The binder, a nanobody, covered a largely hydrophobic surface of Legionella glutathione peroxidase, where loops and the adjoining part of a helix presented aromatic and aliphatic side chains beside a glutamine and an exposed stretch of backbone.

Target sequence: MNTKYHSIYEVPVEKMDGSQIDLKPYQNQVMLIVNVASRCGFTPQYAELEALQHDYKEKGFSVLGFPCNQFFHQEPGNHDEIKAFAESCYRVTFPLFAKIDVKGSNQAPLYEYLVKNVKKRPLKFVPWNFTKFLVDTQGNVLKQYLPMASFKKIRQEIESLLPHS

Starting nanobody: QVQLQESGGGLVQPGGSLRLSCTASESILRLLFIGWYRQISGKERELVARIFSAADYTDYSDSVKGRFTITRDNTKNTVYLQMNSLKRGDTAVYYCNAMDPGYYRARQIWGQGTQVTVSS

Structure prediction before any mutation:
């Protein structure tokens, strides 16, 4: 059966404690949705992601981190270990959700939604850890960034979507 | 560090074909992507074709779509670029290129290059 969500805000996500929520709490915010891992050559990007969170959270922005073990088993830990690593090594304050699959037969509904709905002609799949999806304040999935994408450009695009003050 | 070795370049007449090979020293499935860039004399390196490990997805530059095909053989850790209907404008040094995410530092990897010359 094909199940469609009409808005990203309807999509269920699981918190690290096992509870299920949707993304309605993030309405009217810019979101950067990122699949993450603790043992990847891109893992130092936690620092850049936290900088974005720090700089823009009060302006209507959030990073949403989704641990994933599908890329060479680079996220093997349980939720407590994942959270402890992110906090102790990178002082992460943005939300981290339950570990999920971002591809394959058990792909999480959020990632199915993201790859189907991204507007810019990008890959229609998640190629590796630290792939990013930019979502505007109305829930439109605007763009996918490869792991090596410039944080300078990502920052500029976030700023362009935030309310002008 | 993953190493890349190209072969298969050479001289060919317009309308002809060549097949390039690039062999990696480790499994190509651990790479984010592997493929080919080229450098036409006097220009910067440009993407020709690449294949992503996660989805067997191929990405081609517009200038080669329909004429070039990238494929891979995971058992040989090798990617192939079949170049058909070659034009004089395809003359370039062709470089195998990969992105290796690794476990602690991501690296972009380049081969030494192989010359393709399309001339009558």
């Amino acid at each position: 059966m094909n199940t469609k969500y009409h808005s990203i805000y309807e999509v269920p996500v699981e918190k690290m404690d096992g509870s299920q929520i949707d993304l309605k709490p993030y309405q009217n915010q810019v979101m950067l949705i990122v699949n993450v891992a603790s043992r990847c050559g891109f893992t130092p990007q936690y620092a850049e992601l936290e900088a974005l969170q720090h700089d823009y959270k009060e302006k209507g922005f959030s990073v949403l981190g989704f641990p994933c073990n599908q890329f060479f088993h680079q996220e093997p830990g349980n939720h407590d270990e994942i959270k402890a690593f992110a906090e102790s090594c990178y002082r992460v304050t943005f939300p981290l959700f339950a570990k999920i699959d971002v591809k394959g037969s058990n792909q999480a509904p959020l990632y199915e939604y993201l790859v189907k709905n991204v507007k810019k002609r990008p890959l229609k799949f998640v190629p590796w850890n630290f792939t990013k999806f930019l979502v505007d304040t109305q829930g439109n999935v605007l763009k996918q960034y490869l792991p090596m994408a410039s944080f300078k450009k990502i920052r500029q695009e976030i700023e362009s979507l935030l309310p002008h003050s | 560090q993953v190493q890349l070795q190209e072969s298969g370049g050479g001289l060919v007449q317009p309308g002809g074909s060549l097949r390039l090979s690039c062999t990696a020293s480790e499994s190509i499935l651990r790479l984010l992507f592997i493929g080919w860039y080229r450098q036409i004399s006097g220009k910067e390196r440009e993407l020709v074709a690449r294949i992503f490990s996660a989805a067997d997805y191929t990405d081609y530059s517009d200038s080669v779509k329909g004429r070039f095909t990238i494929t891979r053989d995971n058992t040989k850790n090798t990617v192939y670029l079949q170049m058909n209907s070659l034009k004089r404008g395809d003359t370039a040094v062709y470089y195998c290129n990969a992105m290796d995410p690794g476990y602690y530092r991501a690296r972009q990897i380049w081969g030494q290059g192989t010359q393709v010359t399309v001339s009558s």

All structures and binding effects described here were computed, not measured. At the start, CDR1 lay against target F72, P127, W128, P147 and M148, CDR2 against target L123, F125 and P127, and CDR3 against target G41, F42, Q74, W128 and M148. Each mutant was made from the best design so far, called the incumbent, and compared with it. Numbering is sequential along each chain and follows no antibody scheme; residues belong to the binder unless marked as the target's.

## Mutant 1: F52->Y/P101->T

F52 in CDR2 rested on target L123, F125 and P127, while P101 in CDR3 touched target F42 and W128 and shared a backbone hydrogen bond with target G41. With F52->Y/P101->T, predicted binding rose, and the mutant became the incumbent.

T101 kept the proline's contacts and added hydrogen bonds to target Q74 through its backbone and side chain, replacing contacts from G102 and Y103. Y52 lost target P127, while L29, L32 and A54 gained target F72, F42 and F71, respectively. Threonine's hydroxyl and backbone NH, both absent from proline, plausibly suited the glutamine, although this mutant did not separate the two edits.

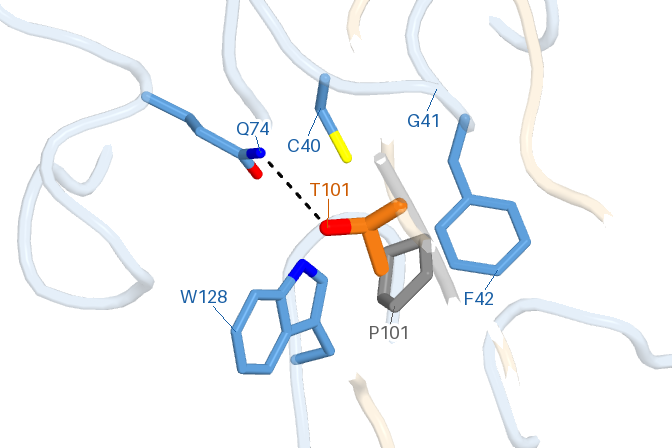
P101->T beside target G41, F42, Q74 and W128, with the old side chain gray, the new one orange and target residues blue. Here and below, any dashes link polar atoms that lie close in one sampled model; some don't hold up in repeat predictions, and the text doesn't count them.

## Mutant 2: R30->M/F33->V

In CDR1, R30 leaned on target F72 and F33 on target M148. The modelled interaction suffered greatly under R30->M/F33->V. M30 still met target F72, but V33 had no stable partner, and T101 lost its side-chain bond to target Q74. Valine was probably too short to reach the methionine, though either edit could have caused the decline.

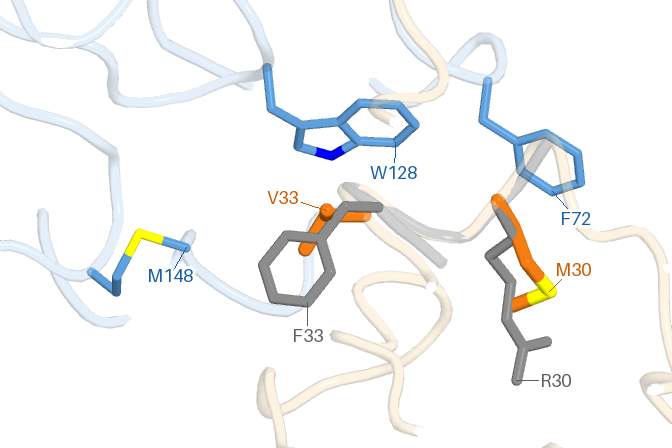
R30->M/F33->V with target F72, W128 and M148.

## Mutant 3: R30->Y

R30, which lay on target F72, was next replaced alone. The R30->Y mutant was predicted to bind much less tightly than the incumbent. Tyrosine preserved that contact, yet the bond between the T101 side chain and target Q74 disappeared. A rigid ring here may have shifted how the binder sat.

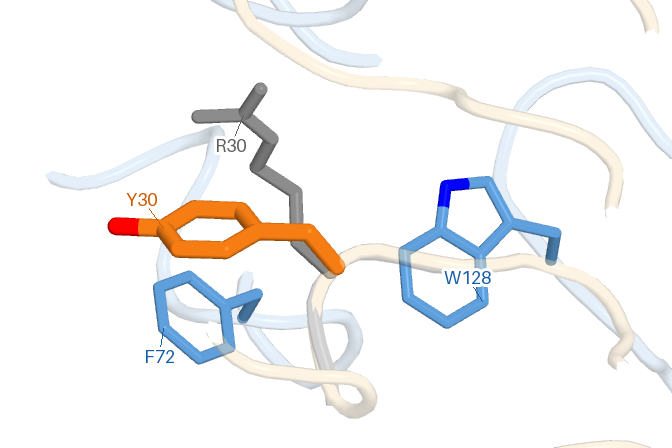
R30->Y with target F72 and W128.

## Mutant 4: T101->Y

T101 was hydrogen-bonded to target G41 and Q74 and nestled against target F42 and W128. T101->Y was computed to be strongly unfavorable for binding. The complex could not be placed reliably, so no new contacts could be assigned. Tyrosine was probably too large for a site that accepted proline and threonine.

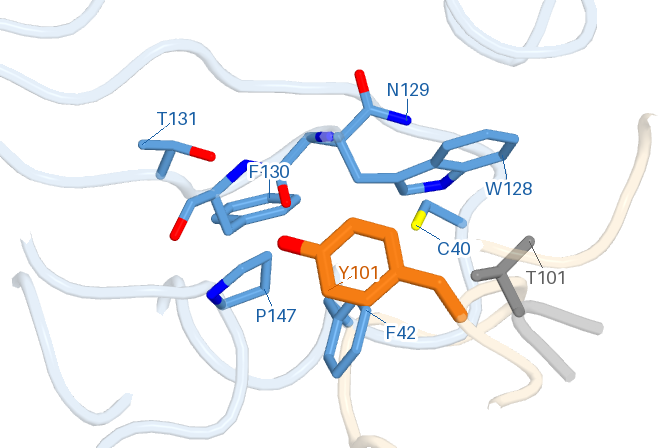
T101->Y laid onto the incumbent's pose, with target C40, F42, W128 and N129.

## Mutant 5: L29->I

L29 in CDR1 sat against target F72. The L29->I edit seemed to hurt predicted binding severely. I29 only grazed target F72 and W128, and T101 lost its side-chain bond to target Q74. Since both isomers are hydrophobic, shape was the likelier cause: isoleucine branches closer to the backbone.

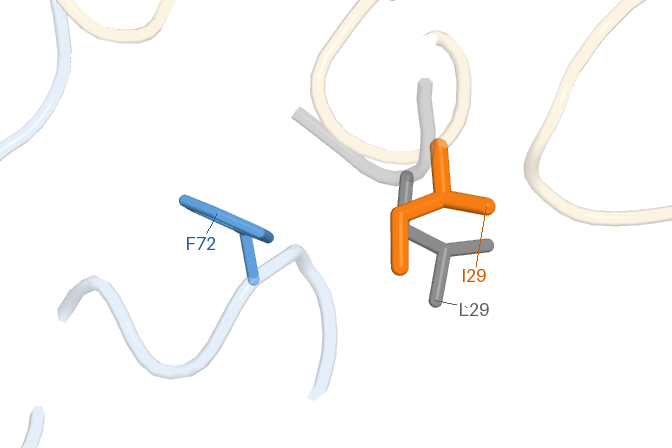
L29->I beside target F72.

## Mutant 6: Y57->Q

Y57 in CDR2 covered target L123 and F125. When Y57->Q was tried, modelled binding dropped sharply. Q57 reached both residues, but the T101 hydroxyl no longer bonded to target Q74. A flexible polar amide was presumably a poor substitute for an aromatic ring on this nonpolar patch.

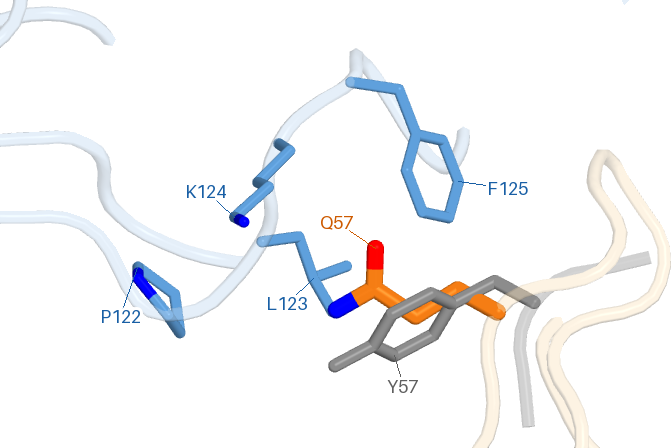
Y57->Q with target P122, L123, K124 and F125.

## Mutant 7: Y57->I

Y57->I put an aliphatic side chain where the ring had met target L123 and F125. The predicted interaction suffered, though less than with glutamine. I57 held target F125 but lost L123. Together, the two substitutions suggested that both nonpolar character and the reach of the ring mattered.

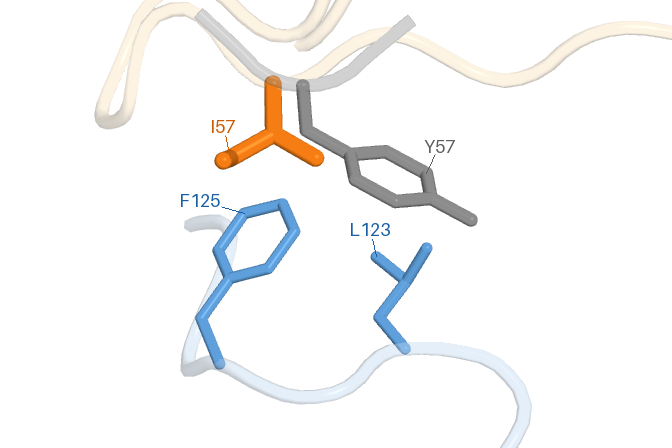
Y57->I with target L123 and F125.

## Mutant 8: L29->I/R105->L

L29 contacted target F72, whereas R105 in CDR3 merely brushed target G41. The L29->I/R105->L mutant was expected to bind far more weakly than the incumbent. I29 retained target F72 this time, L105 remained peripheral, and the T101 side-chain bond to target Q74 was lost. L29->I had been costly alone and could have accounted for the result.

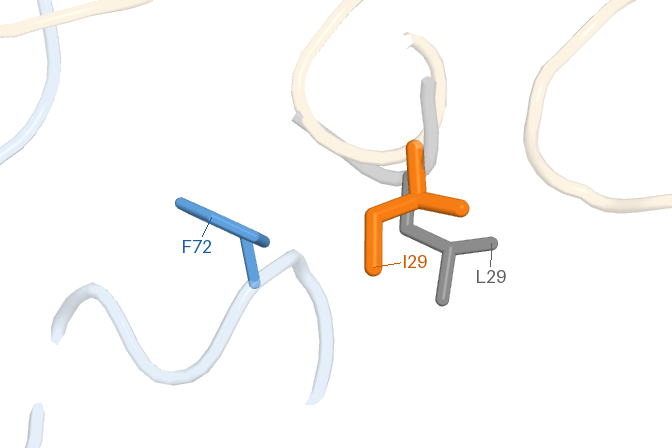
The L29->I edit of this pair, beside target F72.

## Mutant 9: F33->I/Y52->H

F33 touched target M148, and Y52 lay across target L123 and F125. F33->I/Y52->H was highly unfavorable for predicted binding, and no dependable bound arrangement emerged. Shrinking both side chains may have removed too much hydrophobic surface, but the share of each edit remained unknown.

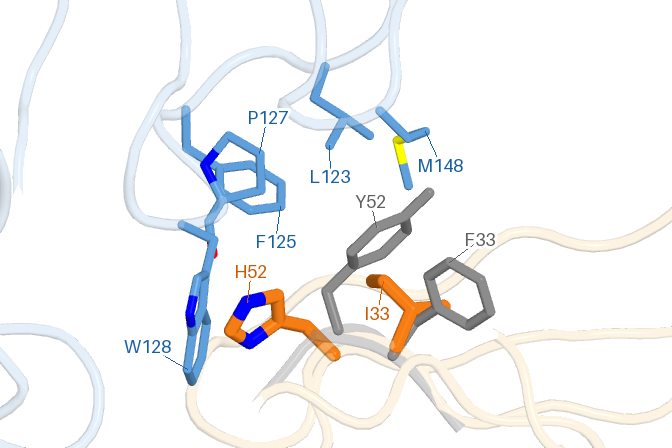
F33->I/Y52->H laid onto the incumbent's pose, with target L123, F125, P127, W128 and M148.

## Mutant 10: S27->A/L32->Y

In CDR1, S27 touched target F72, and L32 sat among target F42, P127, W128, P147 and M148. S27->A/L32->Y appeared to hurt computed binding badly.

A27 made no lasting contact, and Y32 lost target M148. Although A54 gained target W128, L29 left target F72, Y52 left target F125, and T101 lost its side-chain bond to target Q74. Such scattered changes suggested that the bulkier tyrosine had displaced the binder, though S27->A may have contributed.

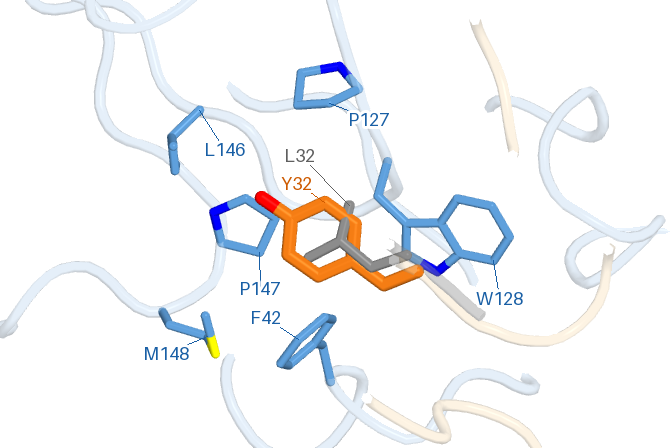
L32->Y among target F42, P127, W128, P147 and M148.

## Mutant 11: M99->W

M99 in CDR3 lay against target F42 and M148. With M99->W, modelled binding rose, and this mutant became the incumbent. W99 had the same partners, while L32 gave up target F42 and F33 gave up target M148. The broad, rigid indole probably covered this hydrophobic pair more fully than methionine, taking over surface from its neighbors.

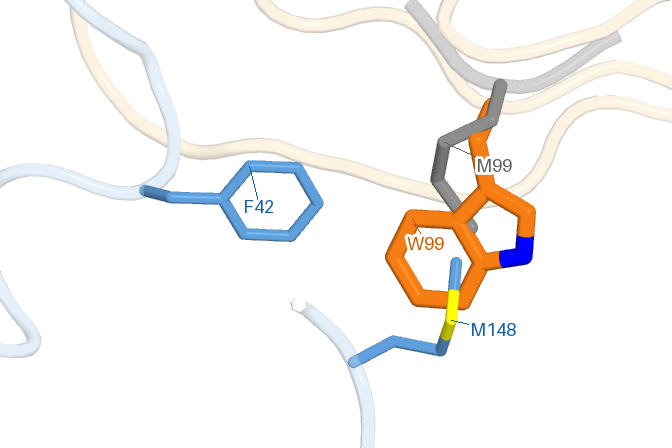
M99->W with target F42 and M148.

## Mutant 12: W99->L

W99->L exchanged the new indole on target F42 and M148 for a smaller, branched side chain. The computed interaction suffered heavily, and the binder's position became uncertain. Leucine may have lacked the reach of both tryptophan and methionine, implying that hydrophobicity alone was insufficient.

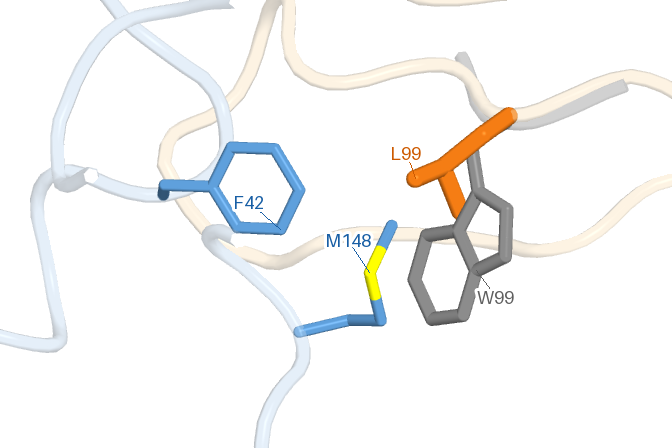
W99->L laid onto the incumbent's pose, with target F42 and M148.

## Mutant 13: W99->M/T101->P

W99->M/T101->P restored two starting residues, removing the indole on target F42 and M148 and the threonine bonded to target G41 and Q74. The mutant was predicted to bind far less tightly than the incumbent.

M99 kept both partners, and F33 regained target M148. P101 held target G41, F42 and W128 but made no bonds to target Q74, which paired with the G102 backbone instead. Both reversions probably contributed.

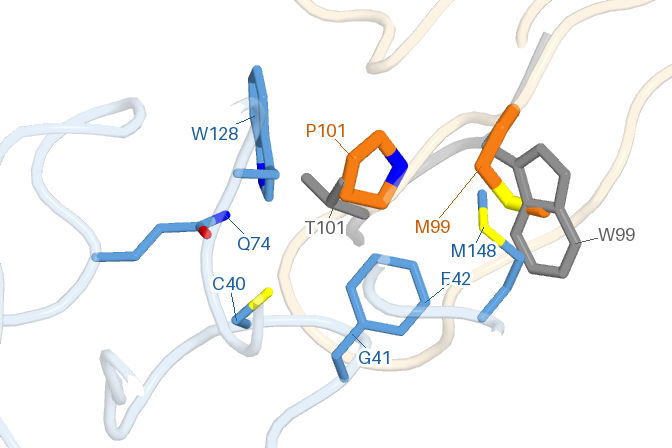
W99->M/T101->P with target G41, F42, Q74, W128 and M148.

## Mutant 14: W99->I/A106->H

W99 covered target F42 and M148, while A106 lay against target G41 and F42 and shared a backbone hydrogen bond with that glycine. W99->I/A106->H was very unfavorable for modelled binding and gave no trustworthy complex. Isoleucine may have underfilled one site, or histidine crowded the other; the two effects could not be separated.

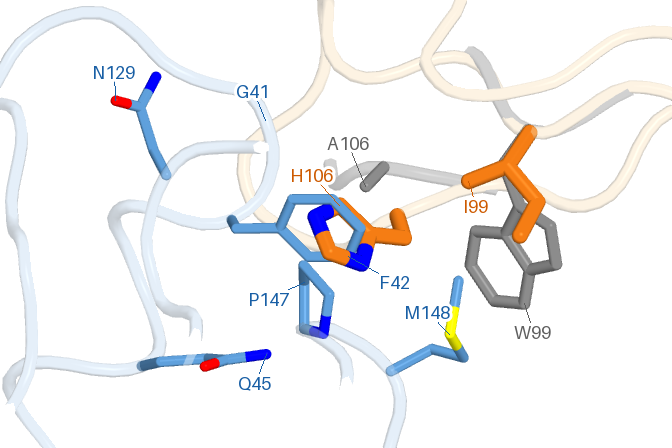
W99->I/A106->H laid onto the incumbent's pose, with target G41, F42, Q45 and M148.

## Mutant 15: T101->P

T101, which engaged target G41, F42, Q74 and W128, was returned to proline with W99 left in place. The edit seemed to hurt predicted binding.

Position 101 lost its bonds to target Q74, and the G102 backbone bonded there instead. L29 left target F72, and A54 traded target F71 for F125. This mutant isolated the benefit of threonine, which likely arose from its hydrogen bonds and their effect on the seating of the other loops.

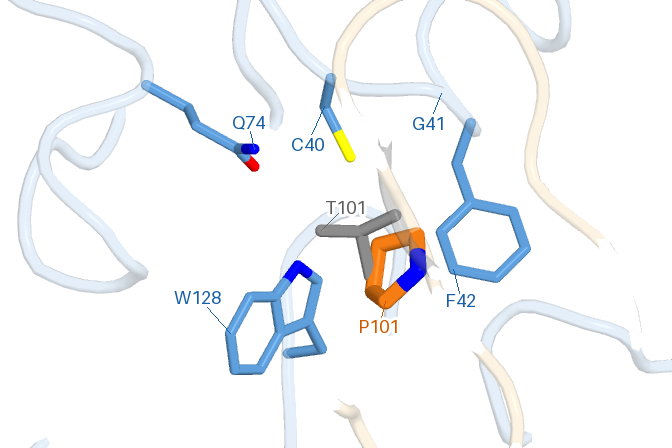
T101->P with target C40, G41, F42, Q74 and W128.

## Mutant 16: R30->G

R30->G removed a side chain that rested on target F72. Computed binding dropped. G30 only skimmed target F72 and W128, so lost packing or a looser loop may have been responsible. The penalty was milder than in the earlier mutants carrying methionine or tyrosine here, perhaps because T101 kept its bonds to target Q74.

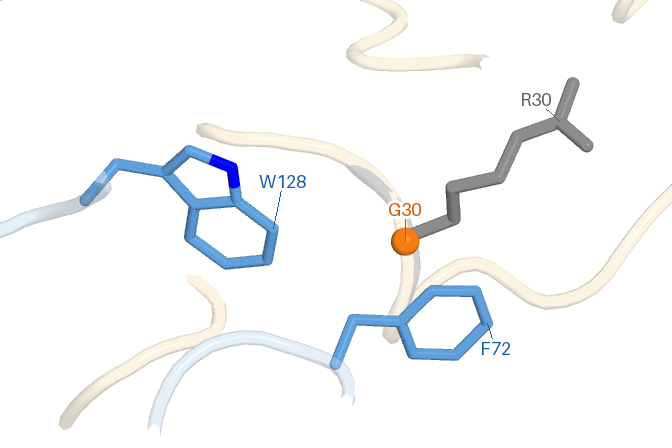
R30->G with target F72 and W128.

## Mutant 17: Y104->P

Y104 in CDR3 made only glancing contact with target G41 and P44. The predicted interaction benefited from Y104->P, and the edit was carried forward.

P104 also stayed at the margin, but neighboring Y103 gained target C40, while G102 lost its backbone bond to target G41. Direct contacts at the edited position did not explain the gain. Proline restricts backbone rotation and may have steadied a suitable loop shape.

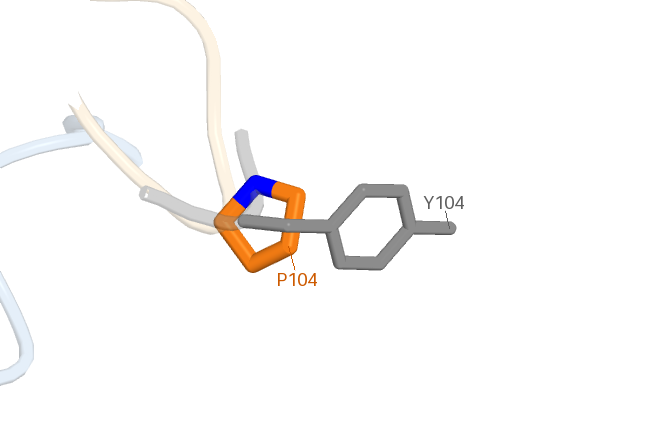
Y104->P, with no target residue close enough to be drawn.

## Mutant 18: L31->F/L32->V/S53->T/G102->S

Of these four residues, only L32 had substantial contacts, with target P127, W128 and M148. L31 and S53 brushed target W128, and G102 brushed target G41. The mutant was predicted to bind more tightly than the incumbent and replaced it.

V32 exchanged target P127 for F42, while the other edited residues remained peripheral. A54 moved from target P127 to W128, S27 lost target F72, and Y57 lost target L123. The smaller valine may have allowed a closer fit around the target's aromatic rings, but no single edit could be credited.

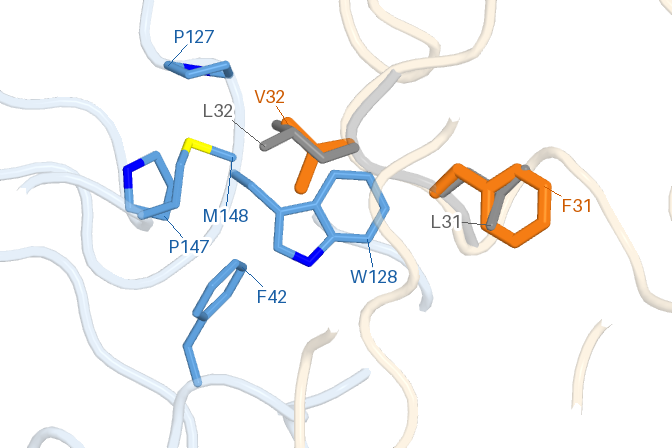
L31->F/L32->V with target F42, P127, W128, P147 and M148.

## The resulting design and the target's preferences

Mutant 18 was the best design overall, with a confidently modelled interface and far better predicted binding than the start. It carried L31->F/L32->V/F52->Y/S53->T/M99->W/P101->T/G102->S/Y104->P.

Final nanobody: QVQLQESGGGLVQPGGSLRLSCTASESILRFVFIGWYRQISGKERELVARIYTAADYTDYSDSVKGRFTITRDNTKNTVYLQMNSLKRGDTAVYYCNAWDTSYPRARQIWGQGTQVTVSS

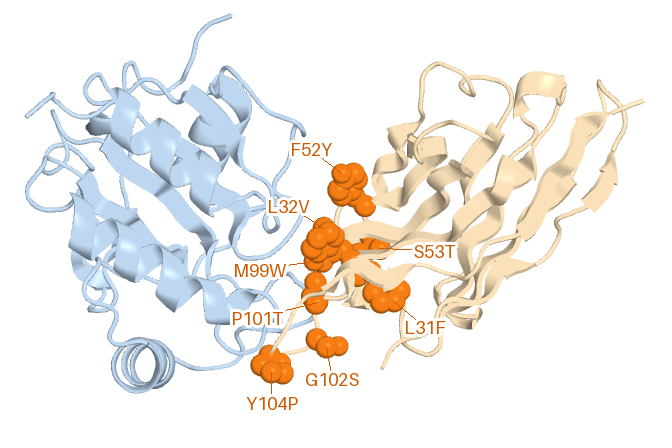
The final complex, with the target pale blue, the binder pale orange and side chains that differ from the start as orange spheres.

The predictions favored close hydrophobic packing around a small polar anchor. In CDR3, this meant threonine at 101, bonded to target G41 and Q74 beside W128, and a large aromatic at 99 over target F42 and M148. A106 lay against the target backbone at G41, and Y103, next to the favored proline at 104, covered target R39, C40 and T43.

In CDR1, they favored leucine at 29 and arginine at 30 on target F72, with a compact aliphatic residue at 32 among target F42, W128 and M148. In CDR2, the preferred designs kept tyrosines at 52 and 57 over the hydrophobic loop around target F125.

Single edits argued against tyrosine or proline at 101, leucine at 99, isoleucine at 29, tyrosine or glycine at 30, and loss of the ring at 57. Bulk at 32 or 106, histidine at 52 and smaller residues at 33 were disfavored only in combination with other edits. Many of the largest predicted losses coincided with loss of the bond between the T101 side chain and target Q74, making it worth checking even after edits in other loops.